# Tuning an antibody against a GIY-YIG nuclease family protein

The target is a GIY-YIG nuclease family protein from Actinomycetaceae, possibly a single domain of it. Its site mixes aromatic patches with charged side chains across strands, helices and loops.

Target: MTYSDSTSLGQMNLKYLRFNVSQLKSISALIPERRRGIYILQFFNGEFYVGQAQNVVTRFAQHRHSHTNHHEAWDDIEKLWFMPVPQDLDLTRIENSEIRRFRESGKPLRNRALN

Starting antibody Fv: VH: DVQLQESGPSLVKPSQTLSLTCSVTGDSVSNGDWSWIRKFPGNRLEYMGYVDMFGYIEYNPSLKSRISITRDTSKNQYYLDLNSVTTEDTATYYCANYYRGYWGQGTLVTVSA VL: DIVLTQSPATLSVTPGNSVSLSCRASQSVDRYFHWYQQKSHESPRLLIKAKHKLMSGIPSRFSGSGSGTDFTLSINSVETEDFGMYFCQQTLEFPYTFGGGTKLEIK

Predicted starting complex, target first:
């Protein structure tokens, strides 16, 4: 884990952007570039989902038309965040690290066990 | 188990800055959204703003940049500063955590000459 | 801003009877709609999240219904502890907004 220090996301200059669910239909205009990264969904029951995408705009469109984690996942989303990640960083490694961080902090995840 | 407690002055003069502290026990201010909400005389509620688990902040535009919300994770506290207050800012001020449905007891702040 | 209009402003009821409280949104808010209760000298508390999800510890006599712009809080067989203010809230768009409240009082 290459960014596991106490300020590891800040040291890599990585920050989460927050979006309201009402903004999802205009997400392509809100994220015109740098669409590769980590996204976090929070559901109304308090559970989270951590995912990665090469293109988050396409991934959110897929969520609207498919049953990721159950067919109600799209309608159950209360909040979402997206962290753009540069091409020179390993998305899967960052995703797994974020999943571990959420689990270790006691946040309930819909994610399956770590990869 | 989660408790929120507002503290600060109960009387503030017009044009001064209203400063409040929310002390949190039983959870971390790094977990979820931490809000300031006020209730005016006459029972109108206004959502003033929040800070989220990643440090993202939103302020109600009606407060016209008079508002500042900050947090100190080492003290497990978050803060409200409201600048240039008038008598229209007289209200009961609550800190709240939406995800847990927990609110502080509220503190009445009166703005009076 | 999304405006929430609650009616009636005051609702008088004899304990044991059932009531319904109305909230109308100025645009569709979907599941981003919530009900709060505030009893005298207490802080508000979240009763129902996402239009129909009853919060832990809230009695089953409370229920939420509605869709789109029109929402209802129902209380079956009102108890003396239920008197107080009820507020609706939307969290679809920031700033989040509340309705003006309905006072539930003893008849």
């Amino acid at each position: 884990m290459t960014y596991s220090d106490s300020t590891s996301l800040g040291q890599m200059n990585l920050k989460y952007l927050r979006f309201n669910v009402s903004q999802l239909k205009s997400i392509s205009a809100l994220i015109p570039e740098r669409r590769r990264g980590i996204y976090i969904l929070q559901f109304f029951n308090g559970e989270f989902y951590v995912g990665q995408a090469q293109n988050v705009v396409t991934r959110f469109a897929q969520h609207r038309h498919s049953h990721t984690n159950h067919h109600e996942a799209w309608d159950d989303i209360e909040k979402l965040w997206f962290m753009p990640v540069p091409q020179d960083l390993d998305l899967t490694r960052i995703e797994n690290s974020e999943i571990r961080r959420f689990r270790e902090s006691g946040k309930p995840l819909r994610n399956r066990a770590l990869n | 188990d989660v408790q929120l407690q507002e503290s600060g002055p109960s009387l503030v003069k017009p044009s001064q800055t209203l400063s409040l502290t929310c002390s949190v026990t039983g959870d971390s201010v790094s977990n979820g959204d931490w809000s300031w909400i006020r209730k005016f005389p006459g029972n109108r509620l206004e959502y003033m703003g929040y800070v989220d688990m990643f440090g993202y902040i939103e302020y109600n535009p009606s407060l016209k940049s008079r508002i500042s919300i900050t947090r100190d994770t080492s003290k497990n506290q978050y803060y409200l500063d409201l600048n240039s207050v008038t008598t229209e800012d007289t209200a009961t001020y609550y800190c709240a955590n939406y995800y847990r449905g927990y609110w502080g007891q509220g503190t009445l702040v009166t703005v009076s000459a | 801003d999304i405006v929430l209009t609650q009616s009636p402003a005051t609702l008088s009821v004899t304990p044991g009877n059932s009531v319904s409280l109305s909230c109308r949104a100025s645009q569709s808010v979907d599941r981003y709609f919530h009900w709060y209760q505030q009893k005298s000298h207490e802080s508000p508390r979240l009763l129902i999240k996402a239009k129909h999800k009853l919060m832990s510890g809230i009695p089953s006599r409370f229920s939420g219904s509605g869709s789109g712009t029109d929402f209802t809080l129902s209380i079956n067989s009102v108890e003396t502890e239920d008197f107080g203010m009820y507020f609706c809230q939307q969290t679809l768009e920031f700033p989040y907004t509340f309705g003006g409240g309905t006072k539930l009082e003893i008849k």

Every structure and binding effect here is a computational prediction, not a measurement. HC and LC mark the antibody's heavy and light chains, each numbered sequentially; unprefixed residues are the target's. Each round mutates the current lead, initially the starting antibody.

## Round 1: HC tyrosine 50 to arginine, HC phenylalanine 54 to isoleucine

Computed against the current lead, this pair is strongly negative for binding. In the lead, HC Tyr50 hydrogen-bonds to Arg18, while HC Phe54 nestles among Tyr16, Ile40, Trp81 and Phe102. The variant has no reliable pose, but charge repulsion and lost aromatic packing are plausible causes.

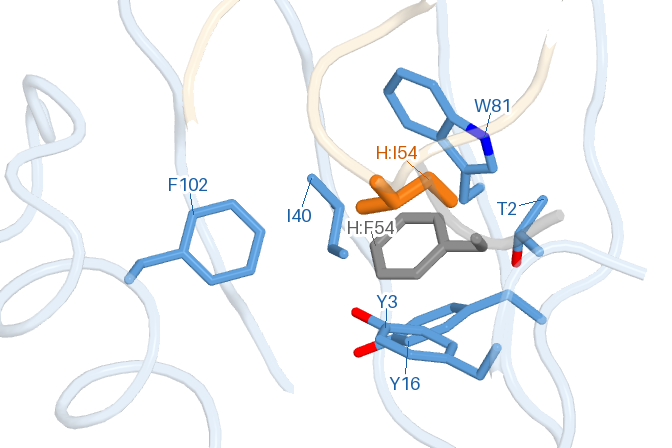
HC phenylalanine 54 to isoleucine near Tyr16, Ile40, Trp81 and Phe102, with the old side chain gray, the new orange and the target blue. These views use one predicted model apiece and draw its polar contacts as dashes; some don't hold up in repeat predictions, and the text doesn't count them.

## Round 2: HC phenylalanine 54 to tryptophan, LC tyrosine 96 to glutamate

Here, predicted binding suffers badly. Tryptophan may overfill the aromatic pocket, while glutamate replaces a ring that only grazes Arg18 and Asn20. Without a dependable pose, the cause stays open.

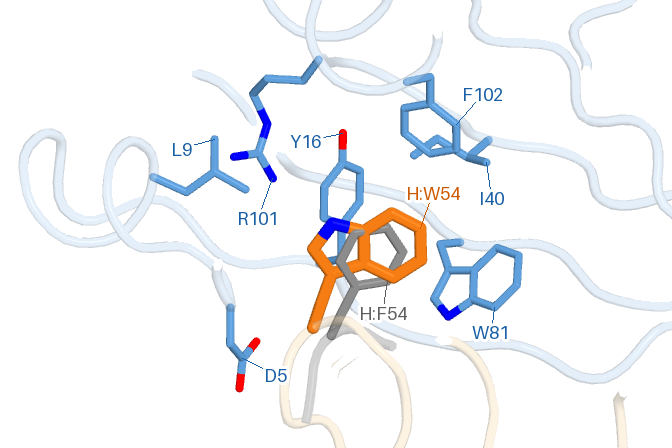
HC phenylalanine 54 to tryptophan near Tyr16, Trp81 and Phe102.

## Round 3: LC alanine 50 to tryptophan, LC leucine 92 to serine

These mutations shift predicted binding very unfavorably. LC Ala50 sits against Phe44, perhaps leaving little room for tryptophan, and serine shortens the side chain touching Ser22. Again, the placement is too uncertain to read.

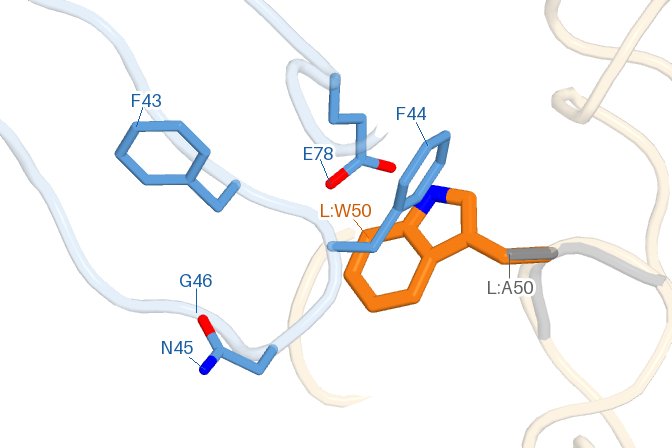
LC alanine 50 to tryptophan, overlaid on the earlier pose, near Phe44 and Asn45.

## Round 4: LC tyrosine 32 to isoleucine, LC phenylalanine 94 to leucine

This variant's modelled grip is looser than before. LC Ile32 still touches Val21 and Phe44 but loses tyrosine's contact with Glu78 and hydrogen bond to the Ile77 backbone, suggesting that a ring fits better. LC Leu94 gives up a faint Asn20 contact.

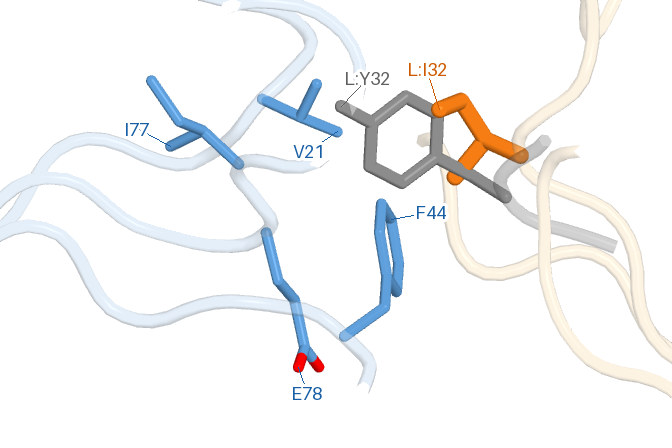
LC tyrosine 32 to isoleucine near Val21, Phe44, Ile77 and Glu78.

## Round 5: LC lysine 53 to methionine, LC leucine 92 to tyrosine

The pair appears beneficial to predicted binding and becomes the current lead. Where lysine only brushes Asn45, LC Met53 packs against Phe44. LC Tyr92 keeps the Ser22 contact, hydrogen-bonds to it through the backbone and reaches Val21. Both plausibly help by covering greasy surface.

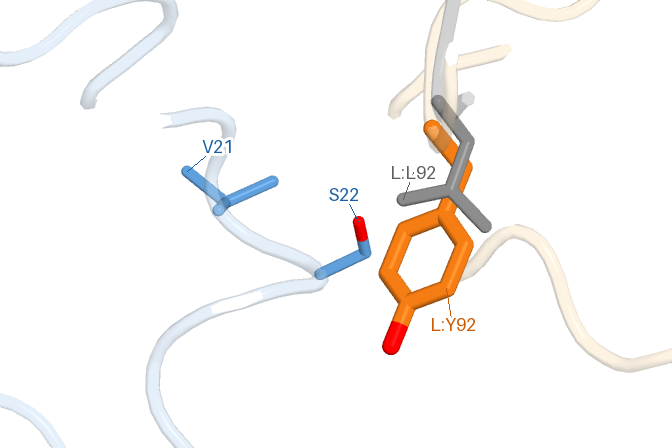
LC leucine 92 to tyrosine near Val21 and Ser22.

## Round 6: HC tyrosine 99 to threonine, LC alanine 50 to lysine

Against the new lead, the computed effect is sharply negative for binding. HC Thr99 loses tyrosine's Gly46 contact. LC Lys50 gains a salt bridge to Asp76, but the pose moves and HC Asp33 loses its bridge to Arg18. A local gain may be costing contacts elsewhere.

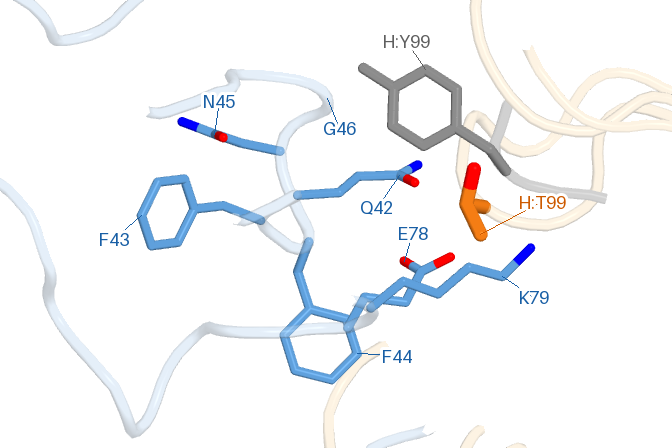
HC tyrosine 99 to threonine near Phe44, Gly46 and Glu78.

## Round 7: HC aspartate 33 to glycine, LC tyrosine 92 to lysine

Modelled binding suffers heavily. Glycine removes the carboxylate bridging Arg18 and Lys79, while LC Lys92 abandons Val21 and Ser22. Either loss could account for the drop.

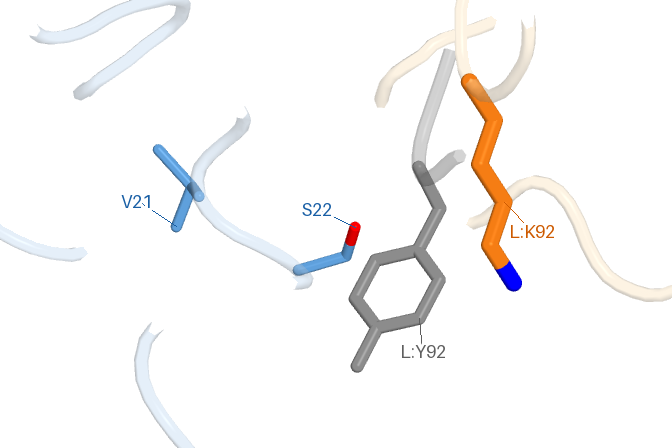
LC tyrosine 92 to lysine near Val21 and Ser22.

## Round 8: LC arginine 31 to lysine, LC alanine 50 to leucine

Placed in the lead, these shift predicted binding far in the unfavorable direction. LC Lys31 keeps Asp75 but loses Phe44, and LC Leu50 extends to Asp76. The antibody moves, again separating HC Asp33 from Arg18, possibly because leucine crowds Phe44.

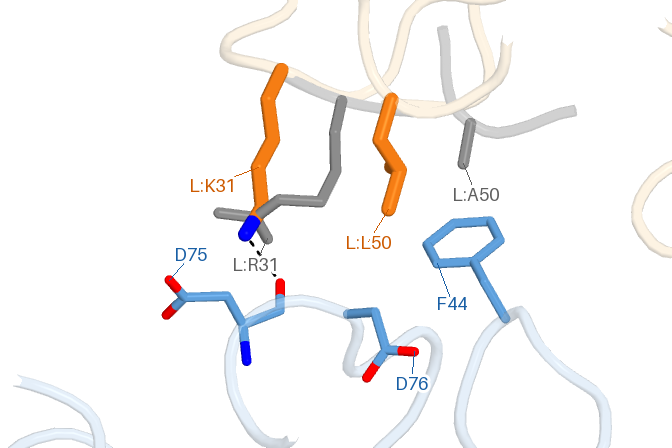
LC arginine 31 to lysine and LC alanine 50 to leucine near Phe44, Asp75 and Asp76.

## Round 9: LC aspartate 30 to arginine, LC tyrosine 32 to histidine

The predicted grip is tighter, and this variant takes the lead. LC Asp30 has no lasting contact, whereas arginine forms a salt bridge with Asp75, a sensible match for this acidic edge. LC His32 preserves the ring's packing and Ile77 hydrogen bond, and also touches Glu78. Their separate contributions are unknown.

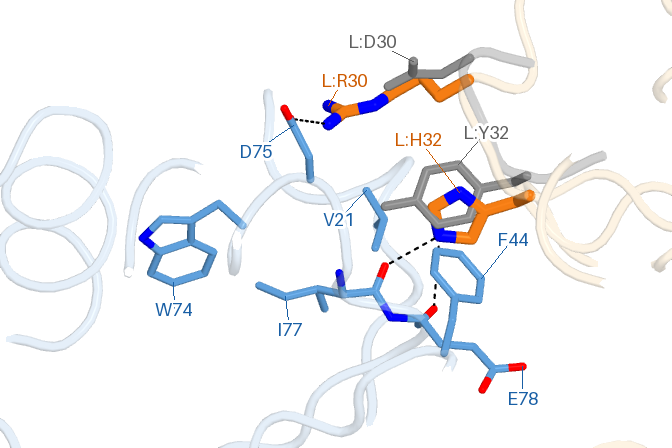
LC aspartate 30 to arginine and LC tyrosine 32 to histidine near Phe44, Asp75 and Ile77.

## Round 10: LC arginine 30 to phenylalanine, LC tyrosine 92 to isoleucine

This combination appears detrimental to computed binding. LC Phe30 cannot form the Asp75 salt bridge, and LC Ile92 holds Ser22 but misses Val21. Each undoes part of an earlier gain.

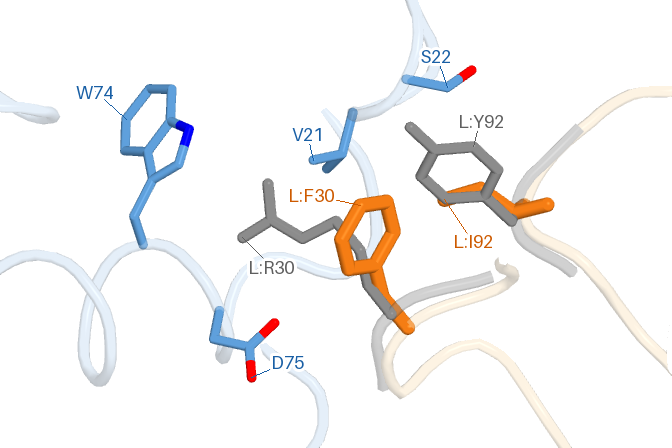
LC arginine 30 to phenylalanine and LC tyrosine 92 to isoleucine near Val21, Ser22 and Asp75.

## Round 11: HC asparagine 31 to leucine, HC tyrosine 50 to arginine

Computed against the lead, the result is negative for binding. HC Leu31 keeps a hydrogen bond to Lys107, through the backbone, and touches Ser105. HC Arg50 trades tyrosine's hydrogen bond for a positive charge beside Arg18 and Lys79, making repulsion the likelier culprit.

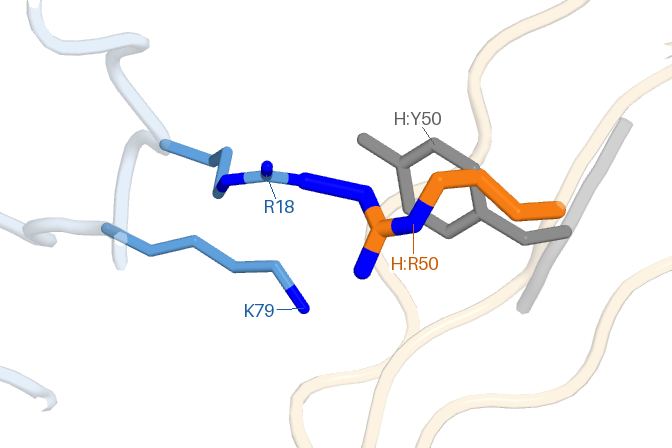
HC tyrosine 50 to arginine near Arg18 and Lys79.

## Round 12: HC tyrosine 50 to glycine, LC alanine 50 to leucine

Predicted binding suffers severely, and no trustworthy pose emerges. Glycine strips away the ring against Arg18, while leucine again adds bulk beside Phe44.

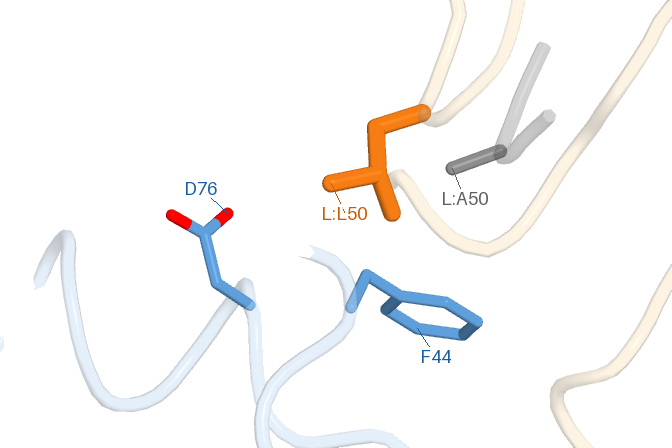
LC alanine 50 to leucine near Phe44 and Asp76.

## Round 13: HC phenylalanine 54 to proline, LC alanine 50 to glycine

Together these move modelled binding steeply downward. HC Pro54 stays in the pocket but misses Phe102, and LC Gly50 hardly reaches Phe44. Both may leave gaps, and the bridge from HC Asp33 to Arg18 also breaks.

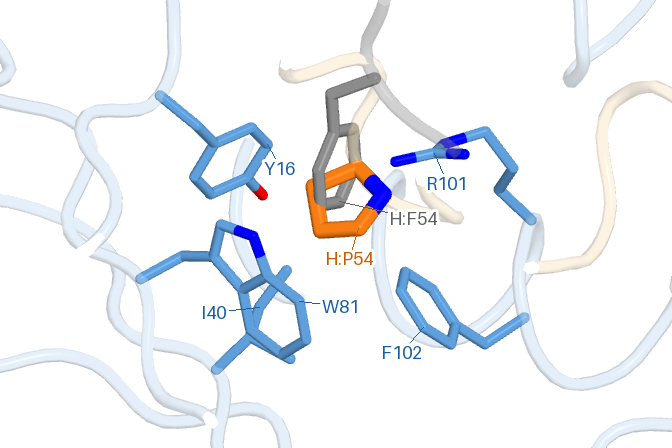
HC phenylalanine 54 to proline near Tyr16, Ile40, Trp81 and Phe102.

## Round 14: HC tyrosine 56 to asparagine, HC tyrosine 99 to aspartate

The computed grip is tighter than before, giving a new lead. HC Asn56 keeps the Arg18 contact, adds Leu17 and hydrogen-bonds to the Tyr16 backbone. HC Asp99 exchanges its Gly46 contacts for a salt bridge to Lys79. These gains apparently outweigh its nearness to negatively charged Glu78.

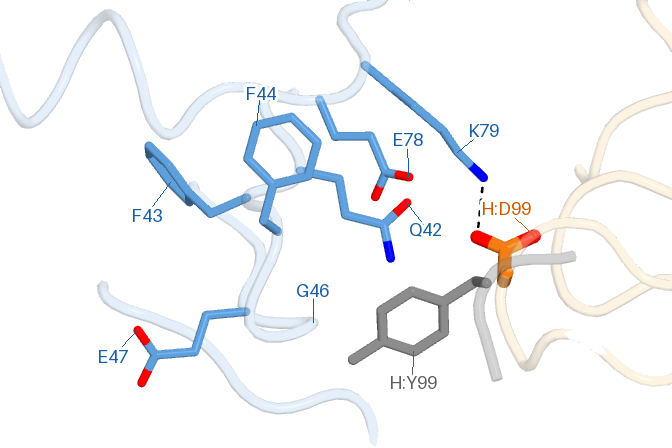
HC tyrosine 99 to aspartate near Gly46, Glu78 and Lys79.

## Round 15: LC arginine 31 to serine, LC methionine 53 to leucine

The pair appears inconsequential for predicted binding, so the lead stays. LC Ser31 gives up Phe44 and the Asp76 salt bridge, and LC Leu53 only skims Phe44. A new bridge from LC Arg30 to Glu72 may compensate.

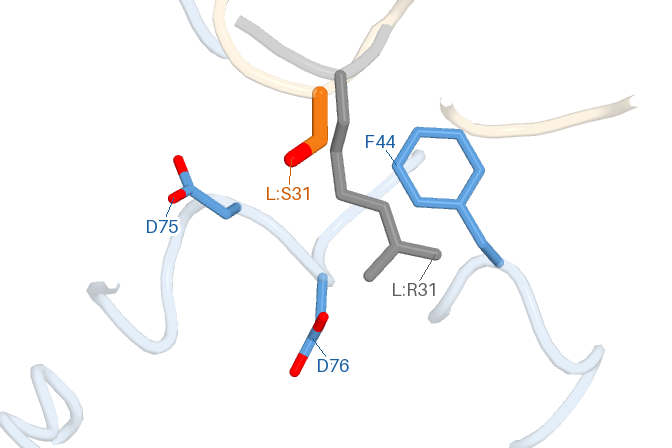
LC arginine 31 to serine near Phe44, Asp75 and Asp76.

## Round 16: HC tyrosine 50 to leucine, LC histidine 32 to phenylalanine

Against the lead, the computed outcome is about flat, and neither mutation is kept. HC Leu50 lets go of Arg18. LC Phe32 retains Val21 and Phe44 without the Ile77 hydrogen bond, suggesting that the ring matters more than that bond.

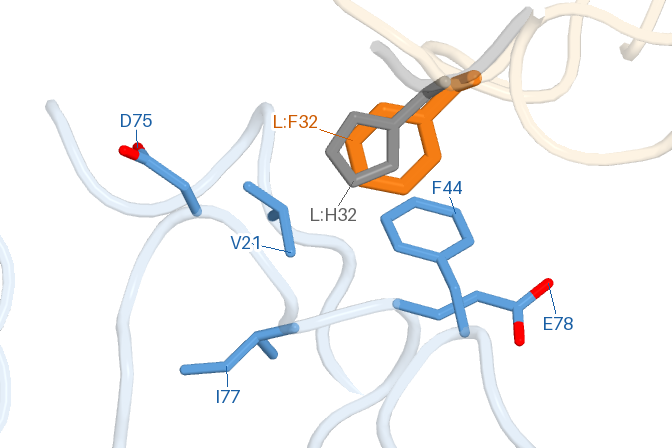
LC histidine 32 to phenylalanine near Val21, Phe44 and Ile77.

## The resulting design

The best design is the round 14 lead, predicted to bind far better than the start, with a confidently modelled interface. It carries HC Asn56 and HC Asp99, plus LC Arg30, LC His32, LC Met53 and LC Tyr92.

Final sequence: VH: DVQLQESGPSLVKPSQTLSLTCSVTGDSVSNGDWSWIRKFPGNRLEYMGYVDMFGNIEYNPSLKSRISITRDTSKNQYYLDLNSVTTEDTATYYCANYDRGYWGQGTLVTVSA VL: DIVLTQSPATLSVTPGNSVSLSCRASQSVRRHFHWYQQKSHESPRLLIKAKHMLMSGIPSRFSGSGSGTDFTLSINSVETEDFGMYFCQQTYEFPYTFGGGTKLEIK

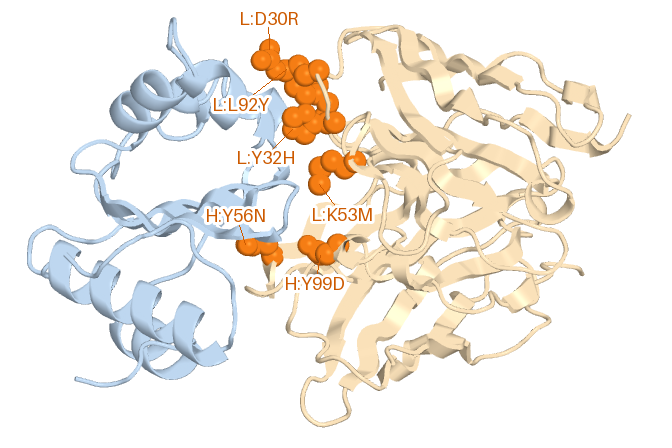
The final complex, with the target pale blue, the antibody pale orange and mutated side chains as orange spheres.

## What this target wants

Because mutations come in pairs, preferences at single positions are inferences. The predictions favor matched charges: HC Asp33, HC Asp52 and HC Asp99 facing the basic patch of Arg18 and Lys79, and LC Arg30 facing Asp75. Nearby, HC Asn56 offers a hydrogen bond to exposed target backbone.

They also favor carefully sized packing: HC Phe54 in the pocket by Tyr16 and Trp81, a ring at LC 32, small LC Ala50 and hydrophobic LC Met53 around Phe44, and LC Tyr92 over Val21 and Ser22.

The changes to avoid are positive charge at HC 50, removal of the HC Asp33 carboxylate and resizing of HC Phe54 or LC Ala50. Every variant tried at those last two positions is predicted to bind much more weakly.